Engineer: The surface this antibody Fv covers is a largely helical patch on an anti-sigma factor antagonist from Paucidesulfovibrio, with hydrophobic side chains bordered by arginines.

The target is: MEFTVLEDTDGLRRVVLSGRMDAAGIKEIETAFNEAVGQSPHSVVADMGDVAFMASMGMGLLLRNARELAAQEKRLVLYRPQELVEEVMQIAGLQRLIPIEHDPDQAAARAKEA

The starting Fv is: VH: QVQLQESGPGLVKPSETLSLTCTVSGGSISSSKYYWGWIRQPPGKGLEWIGSIHYSGETYYNPSLKSRVTISVDTSKNQFSLKMNSMTAADTAVYYCARALGQIYADTSKLYPSEFDYWGQGTLVTVSS VL: QSALTQPPSVSGAPGQRVAISCTGSSAYIGRFVLVHWYQQLPRTAPKLLIYGNSFRPSGVPDRFSGSQSGTSASLVITGLQPEDEADYFCQSFDSSLGVVVFGTGTKVTVL

Predicted starting complex, target first:
């Protein structure tokens, strides 16, 4: 499990996630992810296109960082999760708390909404 | 389509135990997605959540009632049940069973009961000597 | 016990707009706590009317709408109809205690 922070543009931060968002994967990235996303100077779009697996620990990491951003009037948006990963998130109702978008322009627009 | 039906006595004596059963039809109680709840409404008053159970046995209770309430599930009968000890006149109410969706919150290990999308018709329980 | 406060009653003439508030602390109403609404017609069980702050289940007319802002949620009924005369309850979740909480209830009277 790894992630990459892209150069901030247009008042947004973009991160690209890849691998498995299970207990082991989250343990590898959690501290760095919380710093890069939860403490981001901008709203964040998380590209999930290369995430192969999602478990409760992964959803918890996303929700924690969404809450930290929201405390600073910023937003986390999830971009293009794979069908099975999105299904796991929907069963848990995560999409009701964190926006999920499949269009890159809509993901950016949702992240900029105050 | 899922249907819920409450069954049990309509009259309970003070200090005795209420026992109610909810029968689920048109769907399975054995679902990771749903919680099964009990809600009551005193005549002319509002709704009070009693508690909810997942088919795995994971259970949440209203703290004000927790000391005298037990909710259990019987997956072989597609039923869940309420026991409430030490009944008083203040416990006179319509008792509803209902299905809730699960919702993840800040707790990364758990789903919690959220909205109740299907309700039984309710059963009046009167506590009187 | 209810920590979600609603007005006891509201009224309006047919065709008018009524709004029902649901107010609580940030533990009960906030960006990461969903609010749901129920309609209870006389002598019937409650029915889910709005879920997840603003979504309507299938079969609920679009004259019912929900919103959430700060520590308050609102149910709005536009084009009030005689059949809308009922009790309305909000519901939320206290994530700190892991408990379901219902609002105090509002009776809507159609004049």
């Amino acid at each position: 499990m790894e992630f990459t922070v892209l150069e901030d543009t247009d008042g947004l931060r973009r991160v690209v996630l890849s691998g498995r968002m299970d207990a082991a994967g989250i343990k590898e990235i959690e501290t760095a992810f919380n710093e890069a996303v939860g403490q981001s100077p901008h709203s964040v779009v998380a590209d999930m296109g290369d995430v192969a697996f999602m478990a409760s620990m992964g959803m918890g990491l996303l929700l924690r960082n969404a809450r930290e951003l929201a405390a600073q009037e910023k937003r986390l948006v999830l971009y293009r999760p794979q069908e099975l990963v999105e299904e796991v998130m929907q069963i848990a109702g995560l999409q009701r708390l964190i926006p999920i978008e499949h269009d890159p322009d809509q993901a950016a627009a949702r992240a900029k909404e105050a | 389509q899922v249907q819920l039906q409450e069954s049990g006595p309509g009259l309970v004596k003070p200090s005795e135990t209420l026992s109610l059963t909810c029968t689920v039809s048109g769907g399975s109680i054995s679902s990771s997605k749903y919680y099964w709840g009990w809600i009551r409404q005193p005549p002319g008053k509002g709704l009070e959540w009693i508690g909810s159970i997942h088919y795995s046995g994971e259970t949440y209770y209203n703290p004000s009632l927790k000391s005298r309430v037990t909710i259990s599930v019987d997956t072989s009968k597609n039923q869940f049940s309420l026991k409430m000890n030490s009944m008083t006149a203040a416990d006179t109410a319509v008792y509803y069973c209902a299905r809730a969706l699960g919702q993840i919150y800040a707790d990364t290990s758990k789903l919690y009961p959220s909205e109740f999308d299907y309700w039984g018709q309710g059963t009046l329980v009167t506590v009187s000597s | 016990q209810s920590a979600l406060t609603q007005p006891p009653s509201v009224s309006g003439a047919p065709g008018q707009r009524v709004a029902i508030s649901c107010t609580g602390s940030s533990a009960y109403i906030g960006r990461f706590v969903l609010v749901h609404w129920y309609q209870q017609l006389p002598r019937t069980a409650p029915k889910l009317l709005i879920y997840g702050n603003s979504f309507r289940p299938s079969g609920v007319p679009d004259r019912f709408s929900g919103s959430q802002s700060g520590t308050s949620a609102s149910l709005v009924i536009t084009g009030l109809q005689p059949e809308d005369e009922a009790d309305y309850f909000c519901q939320s979740f206290d994530s700190s205690l892991g408990v379901v909480v219902f609002g105090t209830g509002t009776k809507v009277t159609v004049l």

Analyst: Every structure and binding outcome here comes from prediction, with nothing measured. Numbering runs sequentially along each chain. Heavy-chain CDR-H3 meets target M59, A92 to L94, and R96, while light-chain CDR-L1 spans target L63 to A70, plus R96 and L97.

Engineer: What do heavy-chain Y105F and light-chain R31L do?

Analyst: They are predicted to weaken binding. Heavy-chain 105 grazes target L63 either way. Light-chain L31 keeps target A70, adds A71 and removes a positive charge near R75, but heavy-chain Q103 loses its hydrogen bond to target R96. That loss may outweigh the charge relief. The parent sequence stays.

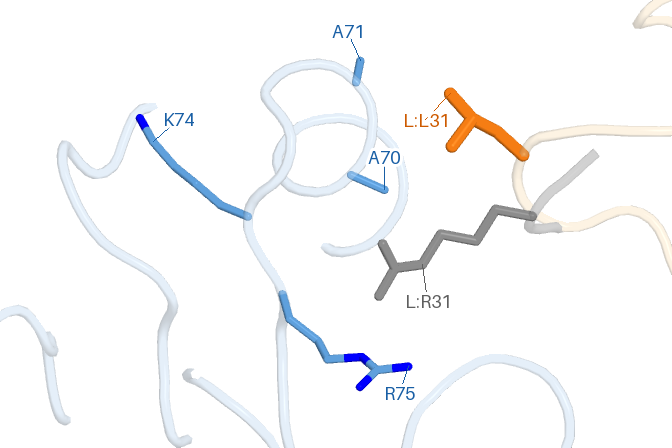
Light-chain R31L near target A70, A71 and R75, with the old side chain gray, the new one orange and target residues blue. These views use one predicted model apiece and draw its polar contacts as dashes; the text counts only contacts that most of the models share.

Engineer: And heavy-chain Y105W with light-chain L34W?

Analyst: This pair scores far below the parent sequence and is dropped. No reliable pose emerges. Light-chain L34 normally rests against target R96 and L97, where tryptophan may be too bulky, though either mutation could be responsible.

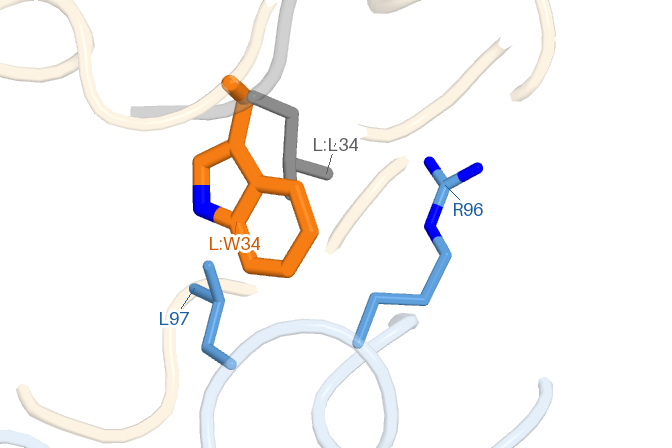
Light-chain L34W, overlaid on the parent pose, beside target R96 and L97.

Engineer: How about heavy-chain S109D with light-chain R31L?

Analyst: Predicted binding is improved, and both enter the parent sequence. Heavy-chain S109 has no stable contact, whereas aspartate forms a salt bridge with target R64 and a backbone hydrogen bond to S56. Light-chain L31 stays against target A70. Since R31L also appears in the weaker first round, the new charge pair is the likelier source of the gain.

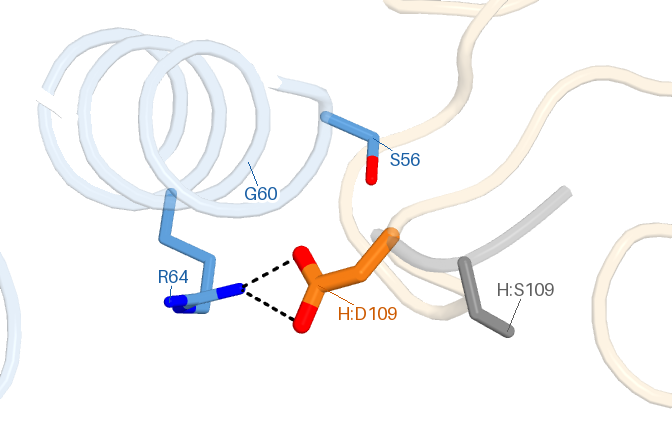
Heavy-chain S109D with target S56, G60 and R64.

Engineer: What about heavy-chain L111I and light-chain F32G?

Analyst: They are predicted to be tolerated, scoring about level, so the parent sequence stands. Either heavy-chain 111 side chain touches target A92. Glycine gives up the light-chain ring's packing on target L63, A66, R67 and A70, and only brushes L97. Heavy-chain I104 trades target L94 for S56 and M59, which might compensate.

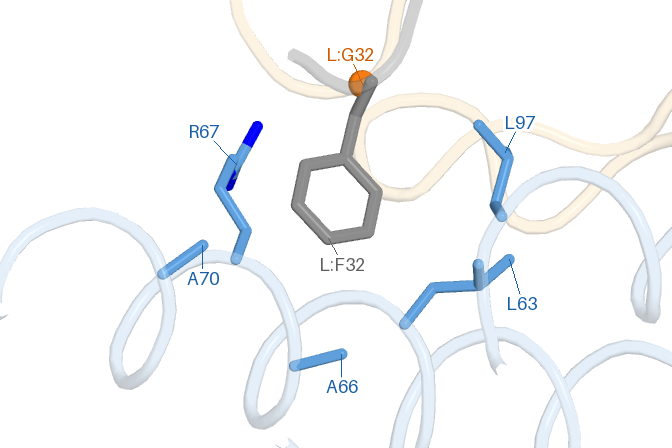
Light-chain F32G facing target L63, A66, R67, A70 and L97.

Engineer: What follows from heavy-chain G102R and Y105L?

Analyst: The variant is expected to be a much weaker binder and is set aside. Heavy-chain R102, like the glycine, only skims target I91 to G93, and L105 hardly reaches G60. The pose shifts: heavy-chain Q103 loses its hydrogen bond to target G93, and heavy-chain I104 leaves L63 and A92. Arginine may crowd a turn that suits glycine.

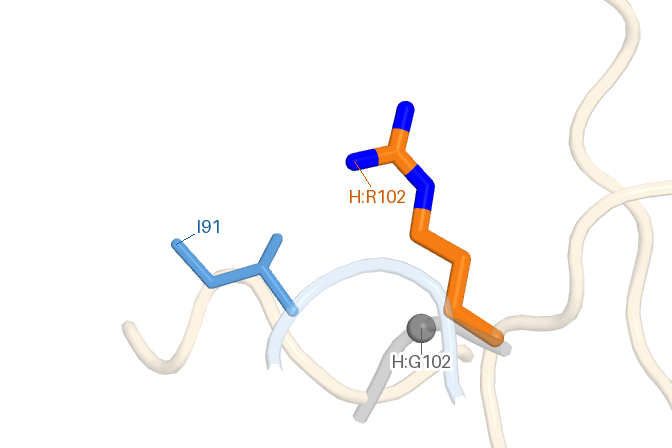
Heavy-chain G102R next to target I91.

Engineer: And light-chain L31P with V33R?

Analyst: These score above the parent sequence and are carried forward. Proline gives up target A70, and both positions make only glancing contact with L97, so their own contacts don't explain the gain. Elsewhere, light-chain Y51 gains target R96, and heavy-chain I104 exchanges L94 for S56 and M59. A reshaped CDR-L1 may seat the Fv better.

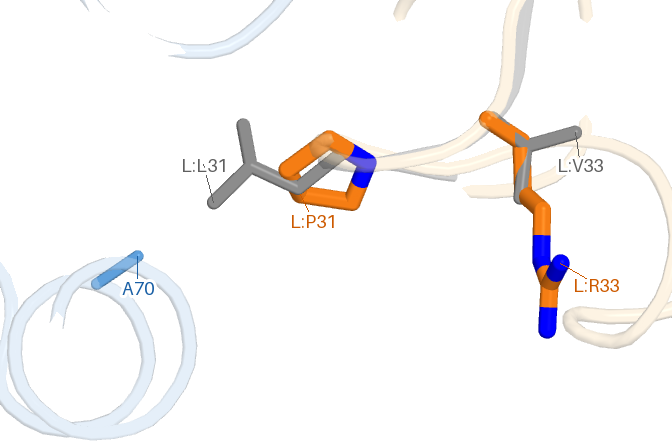
Light-chain L31P and V33R, with target A70.

Engineer: How do heavy-chain I104L and D109S fare?

Analyst: Predicted binding is sharply reduced, so neither is kept. Leucine retains target M59, L63 and the backbone hydrogen bond to A92, but loses packing on S56 and A92. Serine gives up the salt bridge to target R64 and the hydrogen bond to S56. Poorer fit and lost charge pairing probably both contribute.

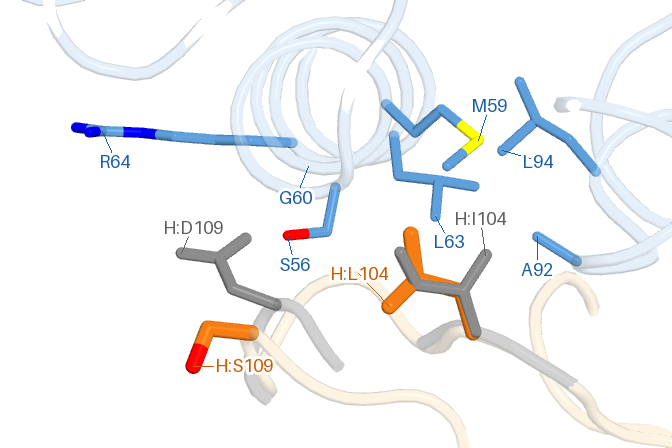
Heavy-chain I104L and D109S among target S56, M59, L63, R64 and A92.

Engineer: What of heavy-chain Q103V and light-chain P31R?

Analyst: The combination is predicted to be severely damaging and is discarded. It yields no dependable pose. Heavy-chain Q103 hydrogen-bonds to the target G93 backbone, which valine's side chain cannot do. The starting design docks with light-chain R31, so I suspect the valine more, although CDR-L1 now differs.

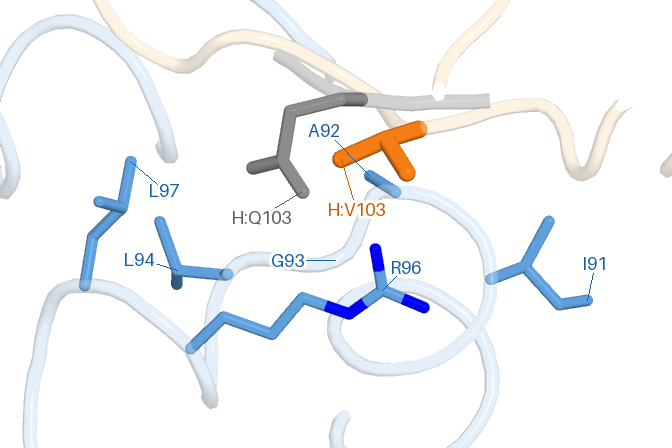
Heavy-chain Q103V, overlaid on the parent pose, near target A92, G93 and R96.

Engineer: And heavy-chain I104S plus E115D?

Analyst: They score far lower, leaving the parent sequence in place. The complex cannot be modelled with confidence. Serine lacks isoleucine's hydrophobic bulk against target M59, L63 and A92, and the shorter aspartate may miss glutamate's salt bridge to target R96.

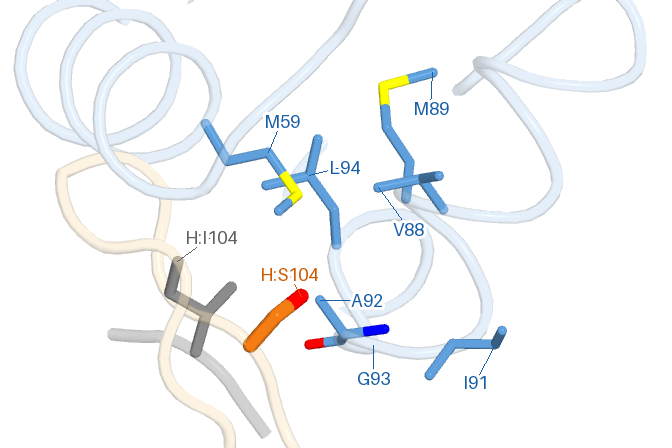
Heavy-chain I104S, overlaid on the parent pose, near target M59, A92 and L94.

Engineer: What happens with heavy-chain G102V and D107S?

Analyst: A weaker binder is expected, and the pair is not retained. Valine presses on target I91, which glycine only skims, while serine meets G60 and gives up aspartate's faint contact with R67. However, heavy-chain I104 loses target S56 and L63, and heavy-chain A106 also loses L63. The new contacts seem to displace more useful ones.

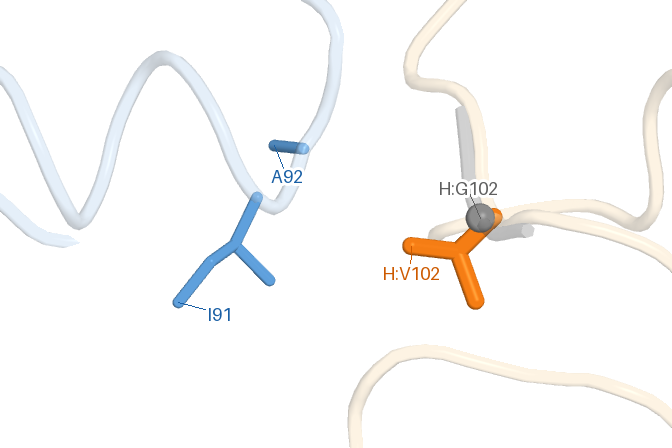
Heavy-chain G102V beside target I91 and A92.

Engineer: How about heavy-chain Y105R and light-chain Y51F?

Analyst: They are predicted to weaken binding greatly, so the parent sequence holds. The Fv docks differently: heavy-chain 105 leaves the edge of target L63 for a salt bridge with E2, and light-chain framework position 51 moves from target R96 to L6 and R14. Arginine may be unwelcome on the original arginine-rich patch.

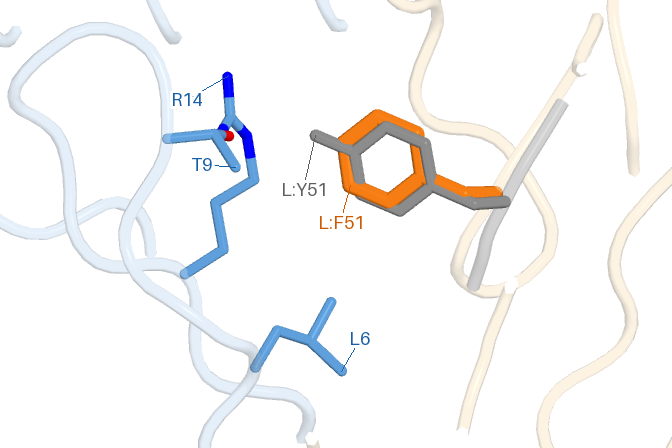
Light-chain Y51F, with the parent binder overlaid on the variant's pose, near target L6, T9 and R14.

Engineer: And heavy-chain I104F with A106E?

Analyst: This pair is predicted to be advantageous and joins the parent sequence. Phenylalanine keeps target S56, M59 and A92, including the backbone hydrogen bond, and swaps L63 for G60 and L94. Glutamate preserves alanine's packing on target L63 and R64, adding a backbone hydrogen bond to R64 and a salt bridge with R67. Broader hydrophobic cover and charge pairing both plausibly help, but their shares are unknown.

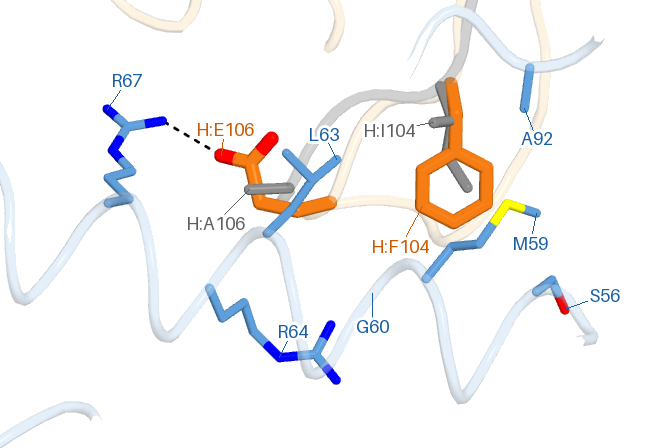
Heavy-chain I104F and A106E against target M59, G60, L63, R64, R67 and A92.

Engineer: What do heavy-chain D109G and light-chain R33G do?

Analyst: Predicted binding is reduced, and both are left out. Light-chain G33 removes a positive charge near target R67, but heavy-chain G109 forfeits the R64 salt bridge. Heavy-chain F104 also loses target G60 and L94, and heavy-chain E106 its hydrogen bond to R64, suggesting that the aspartate helps hold the loop in place.

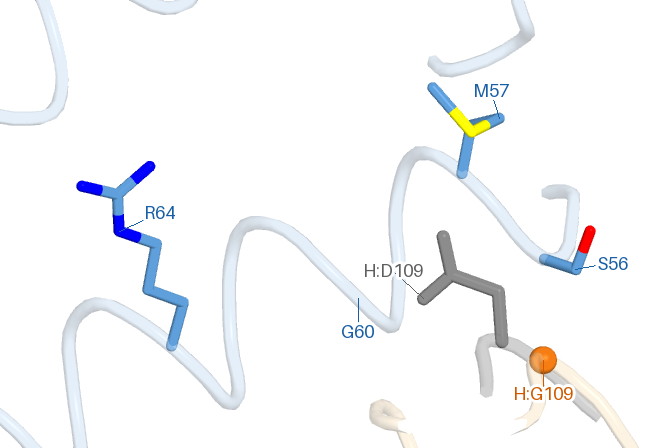
Heavy-chain D109G near target S56, G60 and R64.

Engineer: And heavy-chain E106D with light-chain F32I?

Analyst: They score far below the parent sequence and are not adopted. No credible pose is found. Aspartate may fall short of target R67, and isoleucine may fit poorly where the ring covers target L63 to A70. Yet earlier designs dock with heavy-chain A106 or light-chain G32, so lost contacts alone don't explain this.

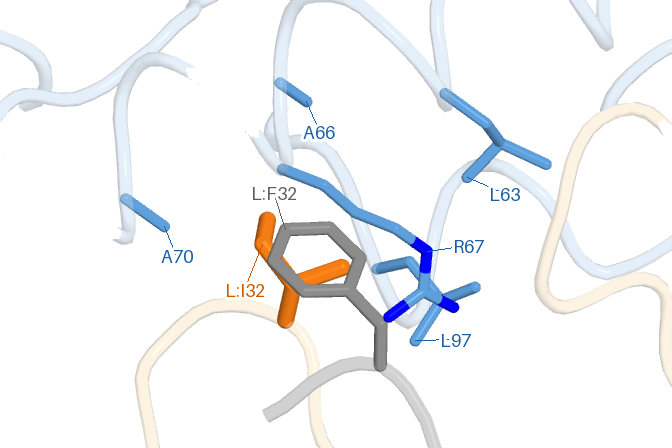
Light-chain F32I, with target L63, A66, R67, A70 and L97.

Engineer: Which design comes out best overall?

Analyst: The round twelve design, which scores far above the start and has a confidently predicted interface. It carries heavy-chain I104F, A106E and S109D, with light-chain R31P and V33R.

Its sequence is: VH: QVQLQESGPGLVKPSETLSLTCTVSGGSISSSKYYWGWIRQPPGKGLEWIGSIHYSGETYYNPSLKSRVTISVDTSKNQFSLKMNSMTAADTAVYYCARALGQFYEDTDKLYPSEFDYWGQGTLVTVSS VL: QSALTQPPSVSGAPGQRVAISCTGSSAYIGPFRLVHWYQQLPRTAPKLLIYGNSFRPSGVPDRFSGSQSGTSASLVITGLQPEDEADYFCQSFDSSLGVVVFGTGTKVTVL

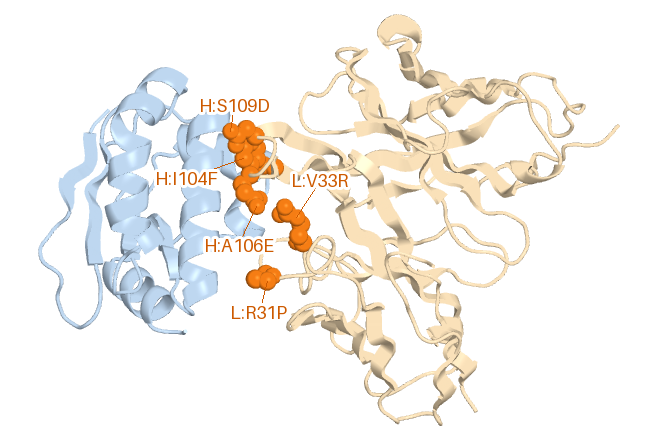
The whole final complex, with the target pale blue, the binder pale orange and side chains that differ from the start as orange spheres.

Engineer: So what does this target want from a binder?

Analyst: The predictions favor a hydrophobic center flanked by acids. On the heavy chain, that means a large hydrophobe such as F104 over target M59, A92 and L94, with Q103 hydrogen-bonding to the A92 and G93 backbone. Heavy-chain E106, D109 and E115 pair with target R67, R64 and R96, respectively. Light-chain L34 and Y51 lie against target R96, while light-chain F32 covers the helix but appears less essential.

Every mutation comes paired, so the cautions are tentative. The predictions disfavor shortening or removing those acids, replacing heavy-chain G102, Q103 or Y105, putting leucine or serine at heavy-chain 104, and enlarging light-chain L34.